Side-chain swaps in a minibinder against lachrymatory-factor synthase

The target is lachrymatory-factor synthase, with the sequence: MAEETQFKWEGKATAELKSTKPDQVWPFLEDFCSLHKWMPSLDTCYQVEGVKGQPGLIRYCSSTAASPDNPDQTTVNWVKEKLLTIDPINHCFSYEVLDNNMGFNSYVTTFKVIPINGGGCLIQWSFVCDPVQGWRYEDLASYIDSSLQFMAKKMEETLQHAI

The starting design is an 81-residue minibinder: MKEEKMEKLRKKLRKRLKKLLKRSSSSSSWALYLIFFPELYEIFQEVFPDDDDFPSFSFSDLFEELFKEFKEEWKEERKKR

Modelled complex:
């Protein structure tokens, strides 16, 4: 619908892994319920419904933070995310945000791992969502870009130690 | 020393966090952490440029430590709306 297009936020971030092949990175992303290993903002991530590797799989992701009203207390920020598509041949998957307490609505992410001539790869993180109340678009876009750069570096480090 | 680098990191982060709190309309400290993370990570890489760049500390814990210093100022700015 034209109305949805005008009121949606959408964007794309990329990170380059210069010496890493797509099939070395894909297993990290394919493991849908291990996102907390790569994301700087998550403490936990685990399966709550569905079958690993198949559309319909739902993960619960969360982190804790101090309460603004009482710093001696903690709050839990959480999201449930449903795997929509997964293509292990072309190294692509998408998911949507379901229930959450963080203000995300109609949020869909697509991840792709794209080969680069010369032996490296790119990770592409695309998103579309309703505007997040209290945020600027640039706030979300910058968070996604920086998180992706962090993830890519951590994946490279992990692969170095696996040898 | 790493303690000297941590103090340098905190000083730089305090300056940038103060700017964020003046312009932000978010009602959640966790949302502020996500919004601030790009600057936090950029400054961390600047202060700790070595190959062992990954911190032994939590970025969210560091943010919460700094945010507590400004919590009263942040609440007062929101009330003036």
């Amino acid at each position: 619908m034209a109305e949805e297009t005008q009121f949606k936020w959408e964007g794309k971030a990329t990170a380059e892994l210069k010496s890493t092949k797509p099939d070395q990175v894909w297993p990290f992303l394919e493991d849908f319920c291990s996102l907390h290993k790569w994301m700087p903002s998550l403490d936990t991530c685990y399966q709550v419904e569905g079958v690993k590797g198949q559309p319909g799989l739902i993960r619960y992701c969360s982190s804790t933070a101090a309460s603004p009203d009482n710093p001696d207390q903690t709050t839990v920020n959480w999201v449930k995310e449903k795997l929509l598509t997964i293509d292990p041949i072309n190294h692509c998957f998408s998911y949507e945000v379901l229930d959450n307490n963080m203000g995300f609505n109609s949020y869909v992410t697509t991840f792709k791992v794209i080969p680069i001539n010369g032996g490296g790869c790119l990770i592409q993180w695309s998103f579309v969502c309703d505007p997040v109340q209290g945020w600027r678009y640039e706030d979300l876009a910058s968070y996604i870009d920086s998180s992706l750069q962090f993830m890519a570096k951590k994946m490279e480090e992990t692969l170095q130690h696996a040898i | 020393m790493k303690e000297e680098k941590m103090e340098k990191l905190r000083k730089k982060l305090r300056k940038r966090l103060k700017k964020l709190l003046k312009r932000s309309s978010s009602s959640s400290s966790w949302a502020l952490y996500l919004i601030f993370f790009p600057e936090l990570y950029e400054i961390f890489q600047e202060v700790f440029p070595d190959d062992d760049d990954f911190p032994s500390f939590s970025f969210s814990d560091l943010f919460e430590e700094l945010f507590k210093e400004f919590k009263e100022e942040w609440k007062e700015e929101r009330k003036k709306r």

All structures and outcomes below are computed with a structural model, and however plausible, none has been verified by measurement.

The first step, K68S, ranks higher than the starting design. In the binder's third helix, Lys68 lies against the target's Pro71, whereas the shorter serine makes no lasting contact. The contacts do not explain the gain, though shedding a long, flexible side chain may help. Ser68 is carried into the baseline, the best design so far, against which each new swap is judged.

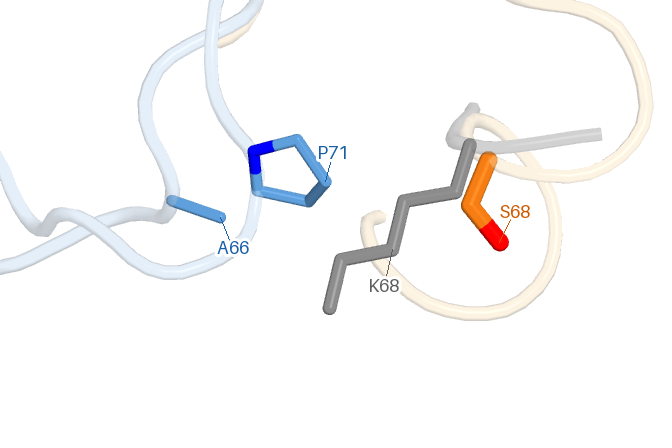
The K68S swap near the target's Ala66 and Pro71, with the old side chain in gray, the new one in orange and target residues in blue. Throughout, dashed lines are the polar contacts of just the one model drawn; the text goes by what most predictions agree on, which may be fewer bonds.

F59L, in the same helix, is predicted to be deleterious. The binder's Phe59 rests against the target's Phe150, which leucine only grazes. Although the binder's Glu64 picks up contact with the target's Ala65, the shorter aliphatic side chain seems a poor substitute for a ring. Phe59 stays.

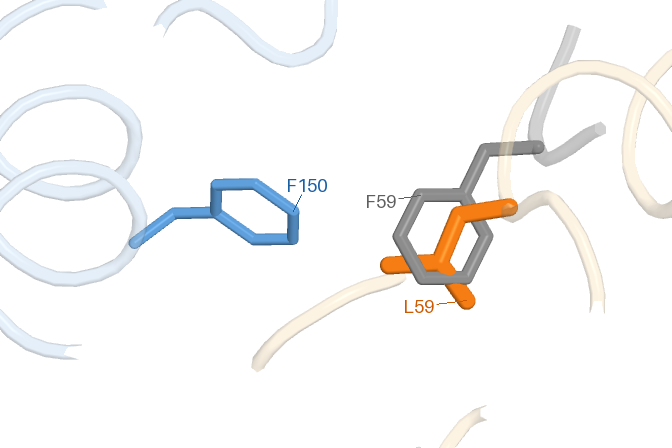
F59L beside the target's Phe150.

At the same position, F59Y is predicted to be neutral. Tyrosine preserves the packing on the target's Phe150, which the binder's Phe37 now also touches, while a salt bridge from the binder's Asp51 to the target's Lys153 disappears. Together with the leucine result, this suggests that the ring matters and a hydroxyl is tolerated. The baseline is unchanged.

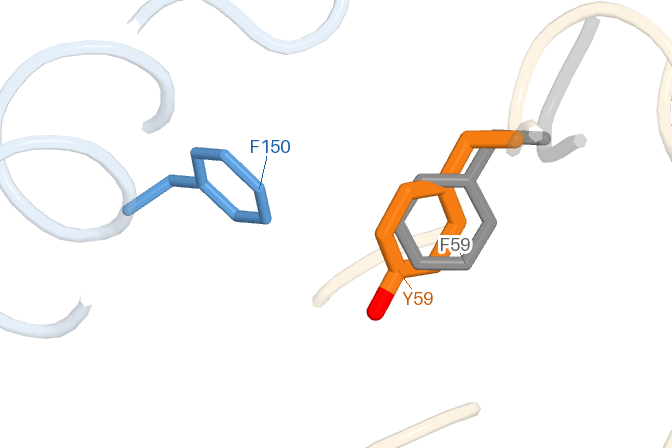
F59Y beside the target's Phe150.

Y41H, in the second helix, ranks far lower. The binder's Tyr41 packs against the target's Phe150, and histidine keeps that contact and adds Gln149. Meanwhile the binder's Phe37 trades the target's Tyr143 for Phe150. A smaller, more polar ring may cover this hydrophobic surface less well, though the contacts hardly account for so large a drop. Tyr41 is retained.

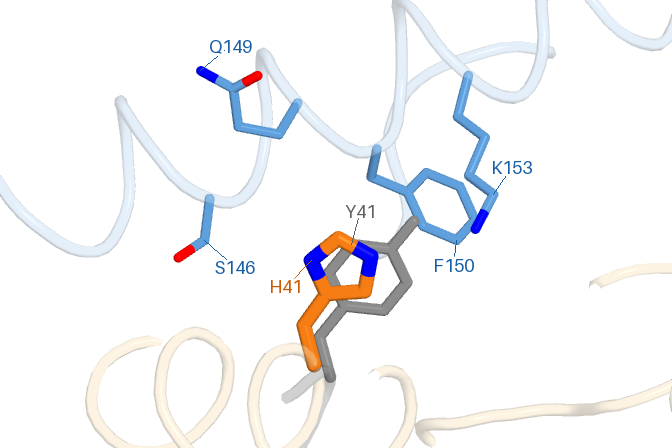
Y41H with the target's Ser146, Gln149, Phe150 and Lys153.

The swap S29P leaves the ranking about where it was. Near the start of the second helix, the binder's Ser29 hydrogen-bonds to the backbone of the target's Ala66 and touches Pro68. Proline maintains neither interaction, so they appear to contribute little, and proline itself is often tolerated in a helix's first turn. The swap is not adopted.

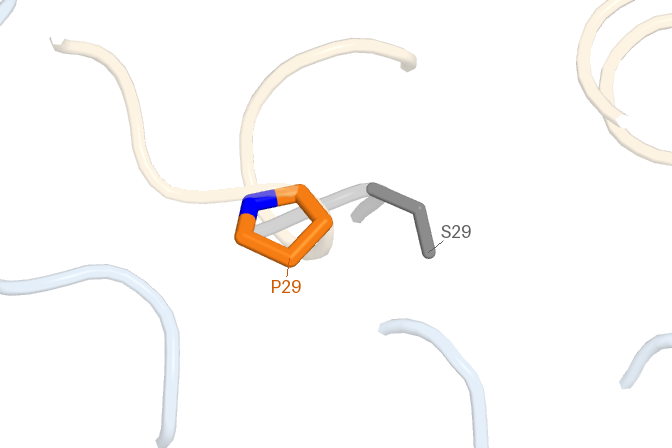
S29P, with the old binder laid onto the new pose and no target residue near enough to draw.

With L34F, the design is expected to be a weaker binder. Leu34, in the second helix, sits against the target's Trp135 and Tyr143. Phenylalanine keeps both and extends to the target's Ser41, Asn77 and Met102, while the binder's Arg78 gains a salt bridge with the target's Asp69. More contact need not mean a better fit: the rigid ring may crowd the site or press on polar groups. Leu34 remains.

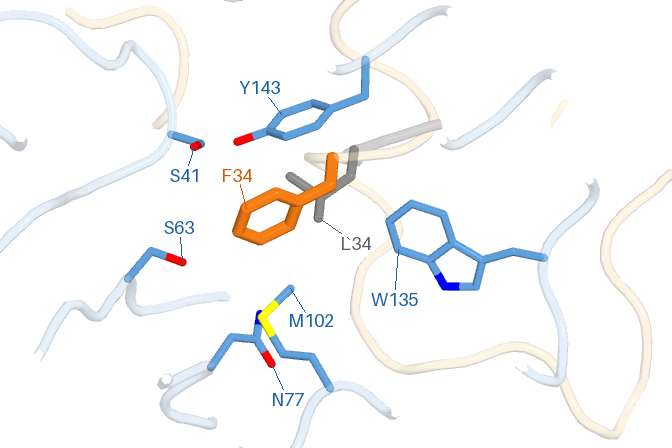
L34F among the target's Ser41, Ser63, Asn77, Met102, Trp135 and Tyr143.

S29L is predicted to be neutral. Leucine still touches the target's Pro68 but cannot make serine's hydrogen bond to the Ala66 backbone. Elsewhere, the binder's Phe37 and Glu64 gain contact with the target's Phe150 and Ala65, respectively. As with proline, the hydrogen bond seems dispensable, and the baseline keeps Ser29.

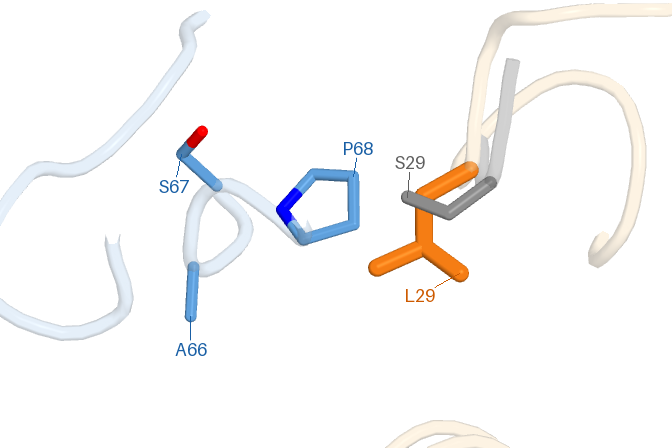
S29L beside the target's Ala66, Ser67 and Pro68.

The next step, W30R, is predicted to be beneficial. In the second helix, the binder's Trp30 hydrogen-bonds to the target's Ser63 and packs on Asn77 and Met102. Arginine instead lies along the target's Asn101 and hydrogen-bonds to its backbone. The binder's Leu34 now reaches the target's Met102 and Phe104, and the binder's Ser60 bonds to the backbone of the target's Thr64. Removing the bulky indole plausibly lets Leu34 settle in while leaving a polar side chain in polar surroundings. Arg30 joins Ser68 in the baseline.

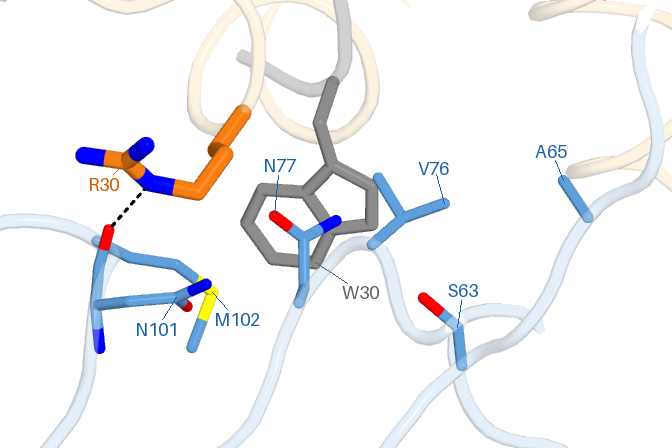
W30R with the target's Ser63, Ala65, Val76, Asn77, Asn101 and Met102.

L34V ranks lower than this new baseline. Valine holds on to the target's Trp135 and Tyr143 but falls short of Met102 and Phe104, and the binder's Ser68 loses a contact with the target's Pro68. Since phenylalanine also fares worse, the site appears to suit leucine's intermediate size and shape, and leucine is kept.

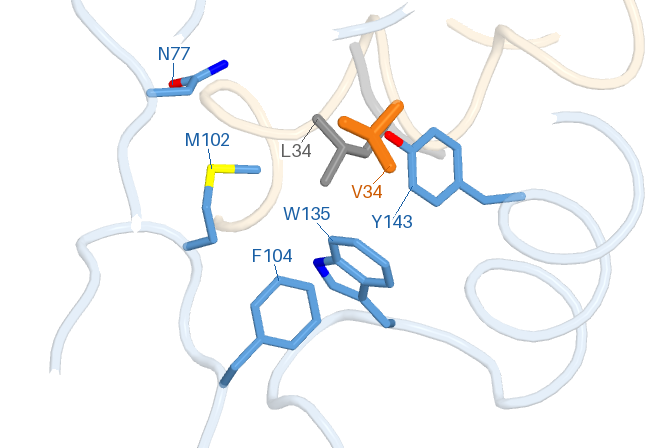
L34V among the target's Asn77, Met102, Phe104, Trp135 and Tyr143.

F54Y is expected to give a weaker binder. From the loop between the second and third helices, the binder's Phe54 lies across the target's Phe150, Lys153, Lys154 and Glu157. Tyrosine retains only Phe150 and Lys154, and the binder's Arg30 moves from the target's Asn101 to Asn77. The hydroxyl may keep the ring from lying snugly along the nonpolar stems of the charged side chains. Phe54 stays.

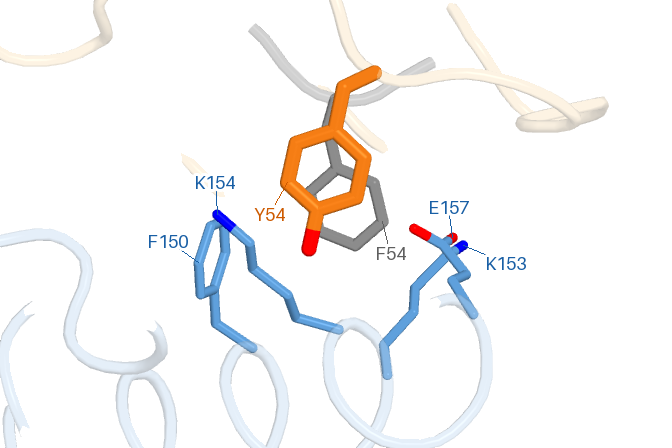
F54Y with the target's Phe150, Lys153, Lys154 and Glu157.

For I35S, the predicted effect is strongly deleterious. Ile35, in the binder's second helix, packs against the target's Trp135 and Asp139. With serine, the model cannot place the binder reliably, so there are no new contacts to compare. Loss of hydrophobic cover over Trp135 is a reasonable explanation, and isoleucine is retained.

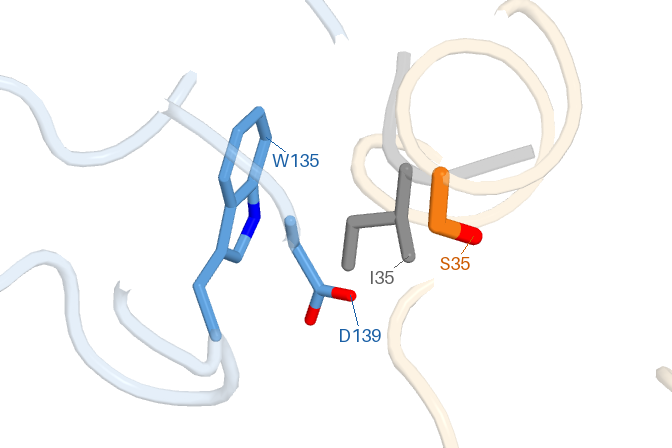
I35S at the target's Trp135 and Asp139.

P49K ranks higher. Neither proline nor lysine at this binder loop position makes sustained contact with the target. Farther along the loop, however, the binder's Asp53 now packs against the target's Lys153 and forms a salt bridge with it. The effect is presumably indirect, perhaps because releasing proline's backbone constraint lets this acidic loop rearrange. Lys49 enters the baseline alongside Arg30 and Ser68.

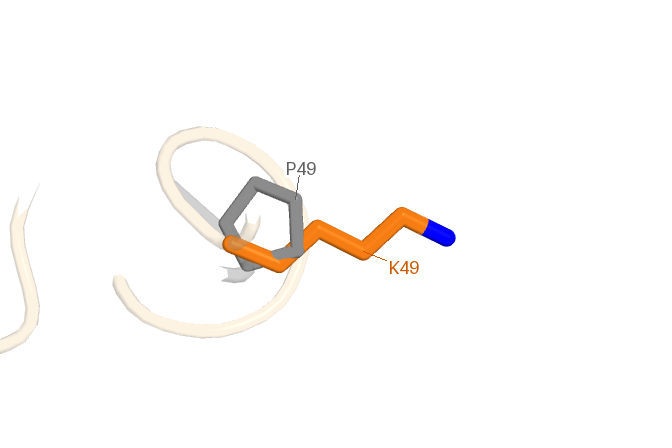
P49K, with no target residue near enough to draw.

S27Y is predicted to be deleterious. In the loop before the second helix, the binder's Ser27 has no steady partner, whereas tyrosine touches the target's Gly134 and Asp139 and hydrogen-bonds to the latter. Despite further gains elsewhere, the binder loses the salt bridge from its Arg23 to Asp139, along with the packing of its Leu34 on Phe104 and its Asp53 on Lys153. The new ring may displace better interactions than it supplies, and Ser27 remains.

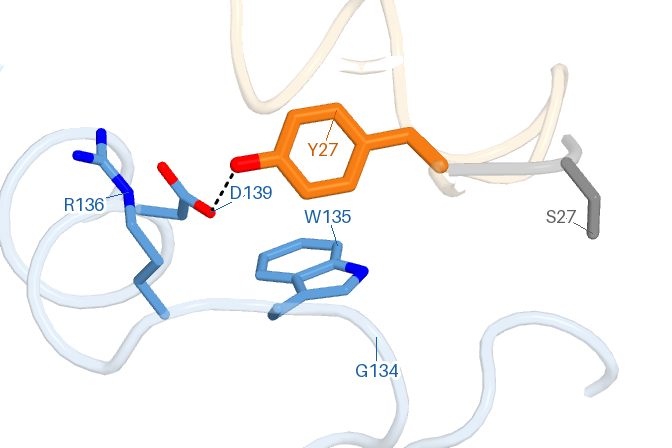
S27Y with the target's Gly134, Trp135, Arg136 and Asp139, the old binder laid onto the new pose.

R30S ranks about level with the baseline. In the current baseline, the binder's Arg30 hydrogen-bonds to the backbone of the target's Val76, bonds through its own backbone to Asn77, and lies against Asn101. Serine keeps the Val76 bond, touches Asn77 and hydrogen-bonds to Asn101. The earlier gain therefore probably owes more to replacing tryptophan with a polar residue than to arginine's charge or length. Arg30 stays.

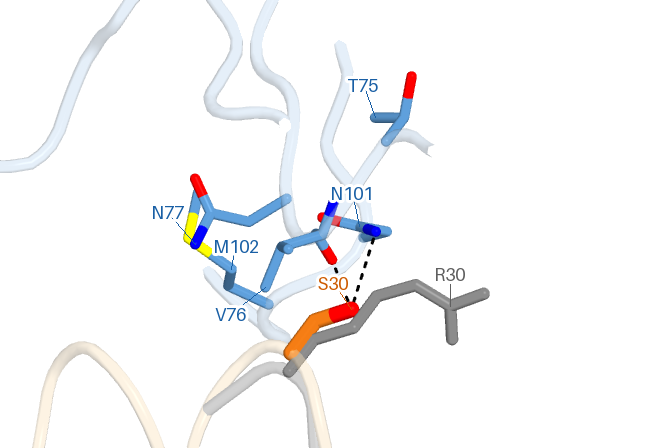
R30S with the target's Thr75, Val76, Asn77, Asn101 and Met102.

The P38A variant is expected to be a much weaker binder. Within the second helix, the binder's Pro38 nestles against the target's Ser142, Tyr143 and Ser146, of which alanine reaches only Ser142. The binder shifts, and its Tyr33, Leu34 and Ile35 lose the target's Ser41, Phe104 and Trp135, respectively. Proline may both fill this spot and shape the helix that presents its neighbors. It is kept.

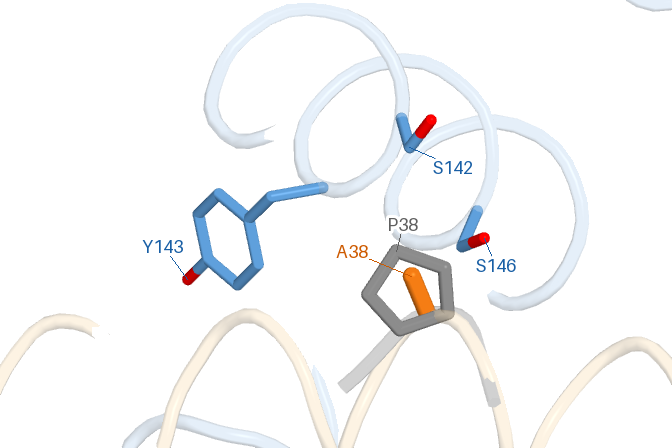
P38A against the target's Ser142, Tyr143 and Ser146.

A31F ranks far lower. Ala31, also in the binder's second helix, touches the target's Trp135, and phenylalanine adds Met102. The binder moves, its Arg23 losing the salt bridge to the target's Asp139, its Arg30 leaving Asn101 and its Leu34 leaving Met102. The space beside Trp135 seems to admit a methyl group but not a ring, so Ala31 is retained.

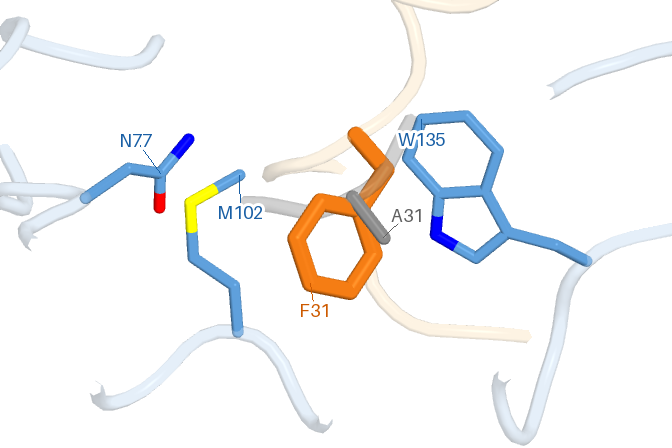
A31F with the target's Asn77, Met102 and Trp135.

The swap K71L is predicted to be strongly deleterious. Lys71, in the binder's third helix, has no persistent target contact in the baseline, yet leucine leaves the model without a dependable binding arrangement. The contacts offer no explanation, and Lys71 stays.

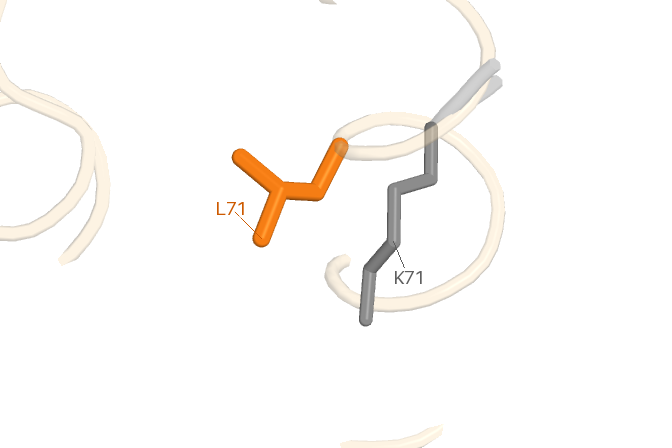
K71L, with the variant laid onto the earlier design's pose and no target residue near enough to draw.

With F54A, the design ranks far lower. Alanine keeps none of the binder ring's contacts with the target's Phe150, Lys153, Lys154 and Glu157. The binder's Asp53, Arg30 and Leu34 also lose their packing on the target's Lys153, Asn101 and Phe104, respectively. Taken with the tyrosine result, this suggests that a plain phenyl ring anchors the loop. The swap is discarded.

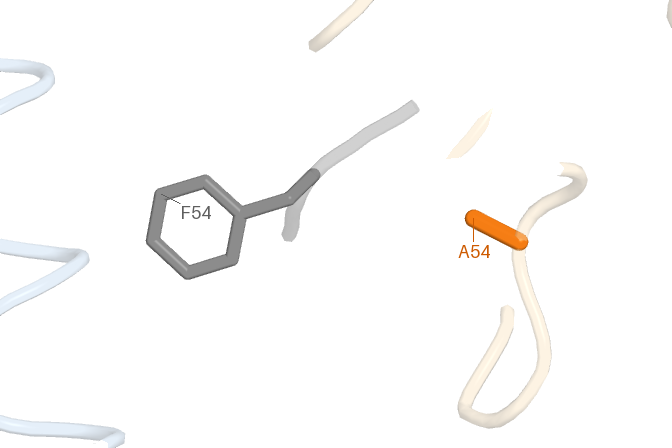
F54A, with the old binder laid onto the new pose and no target residue near enough to draw.

The best design overall carries K68S, W30R and P49K. It ranks far higher than the start, and its interface is predicted with confidence. Its sequence is: MKEEKMEKLRKKLRKRLKKLLKRSSSSSSRALYLIFFPELYEIFQEVFKDDDDFPSFSFSDLFEELFSEFKEEWKEERKKR

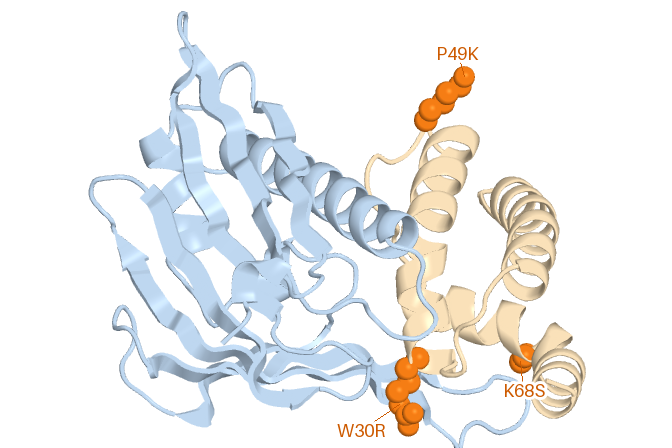
The final complex, with the target in pale blue, the binder in pale orange and the side chains that differ from the start as orange spheres.

The predictions favor a binder whose second helix fits closely along the target's Trp135 and Tyr143. That means a small alanine at binder position 31, leucine at 34, a hydrophobic isoleucine at 35 and proline at 38. Added bulk at 31 or 34 is disfavored, as is trimming 34, 35 or 38. Around the target's Phe150, the predictions favor aromatic binder residues: tyrosine over histidine at 41, phenylalanine at 54, and phenylalanine or tyrosine at 59.

Toward the edges, binder position 30 does better with a polar side chain, long or short, than with tryptophan, while position 29 is permissive. The favored design also has salt bridges from its Arg23 to the target's Asp139 and from its Asp53 to Lys153. Away from the main contacts, the predictions prefer lysine to proline at binder position 49, serine to lysine at 68 and lysine to leucine at 71. Above all, they discourage large rings, as at 27, 31 and 34, that add contacts but appear to spoil the existing fit.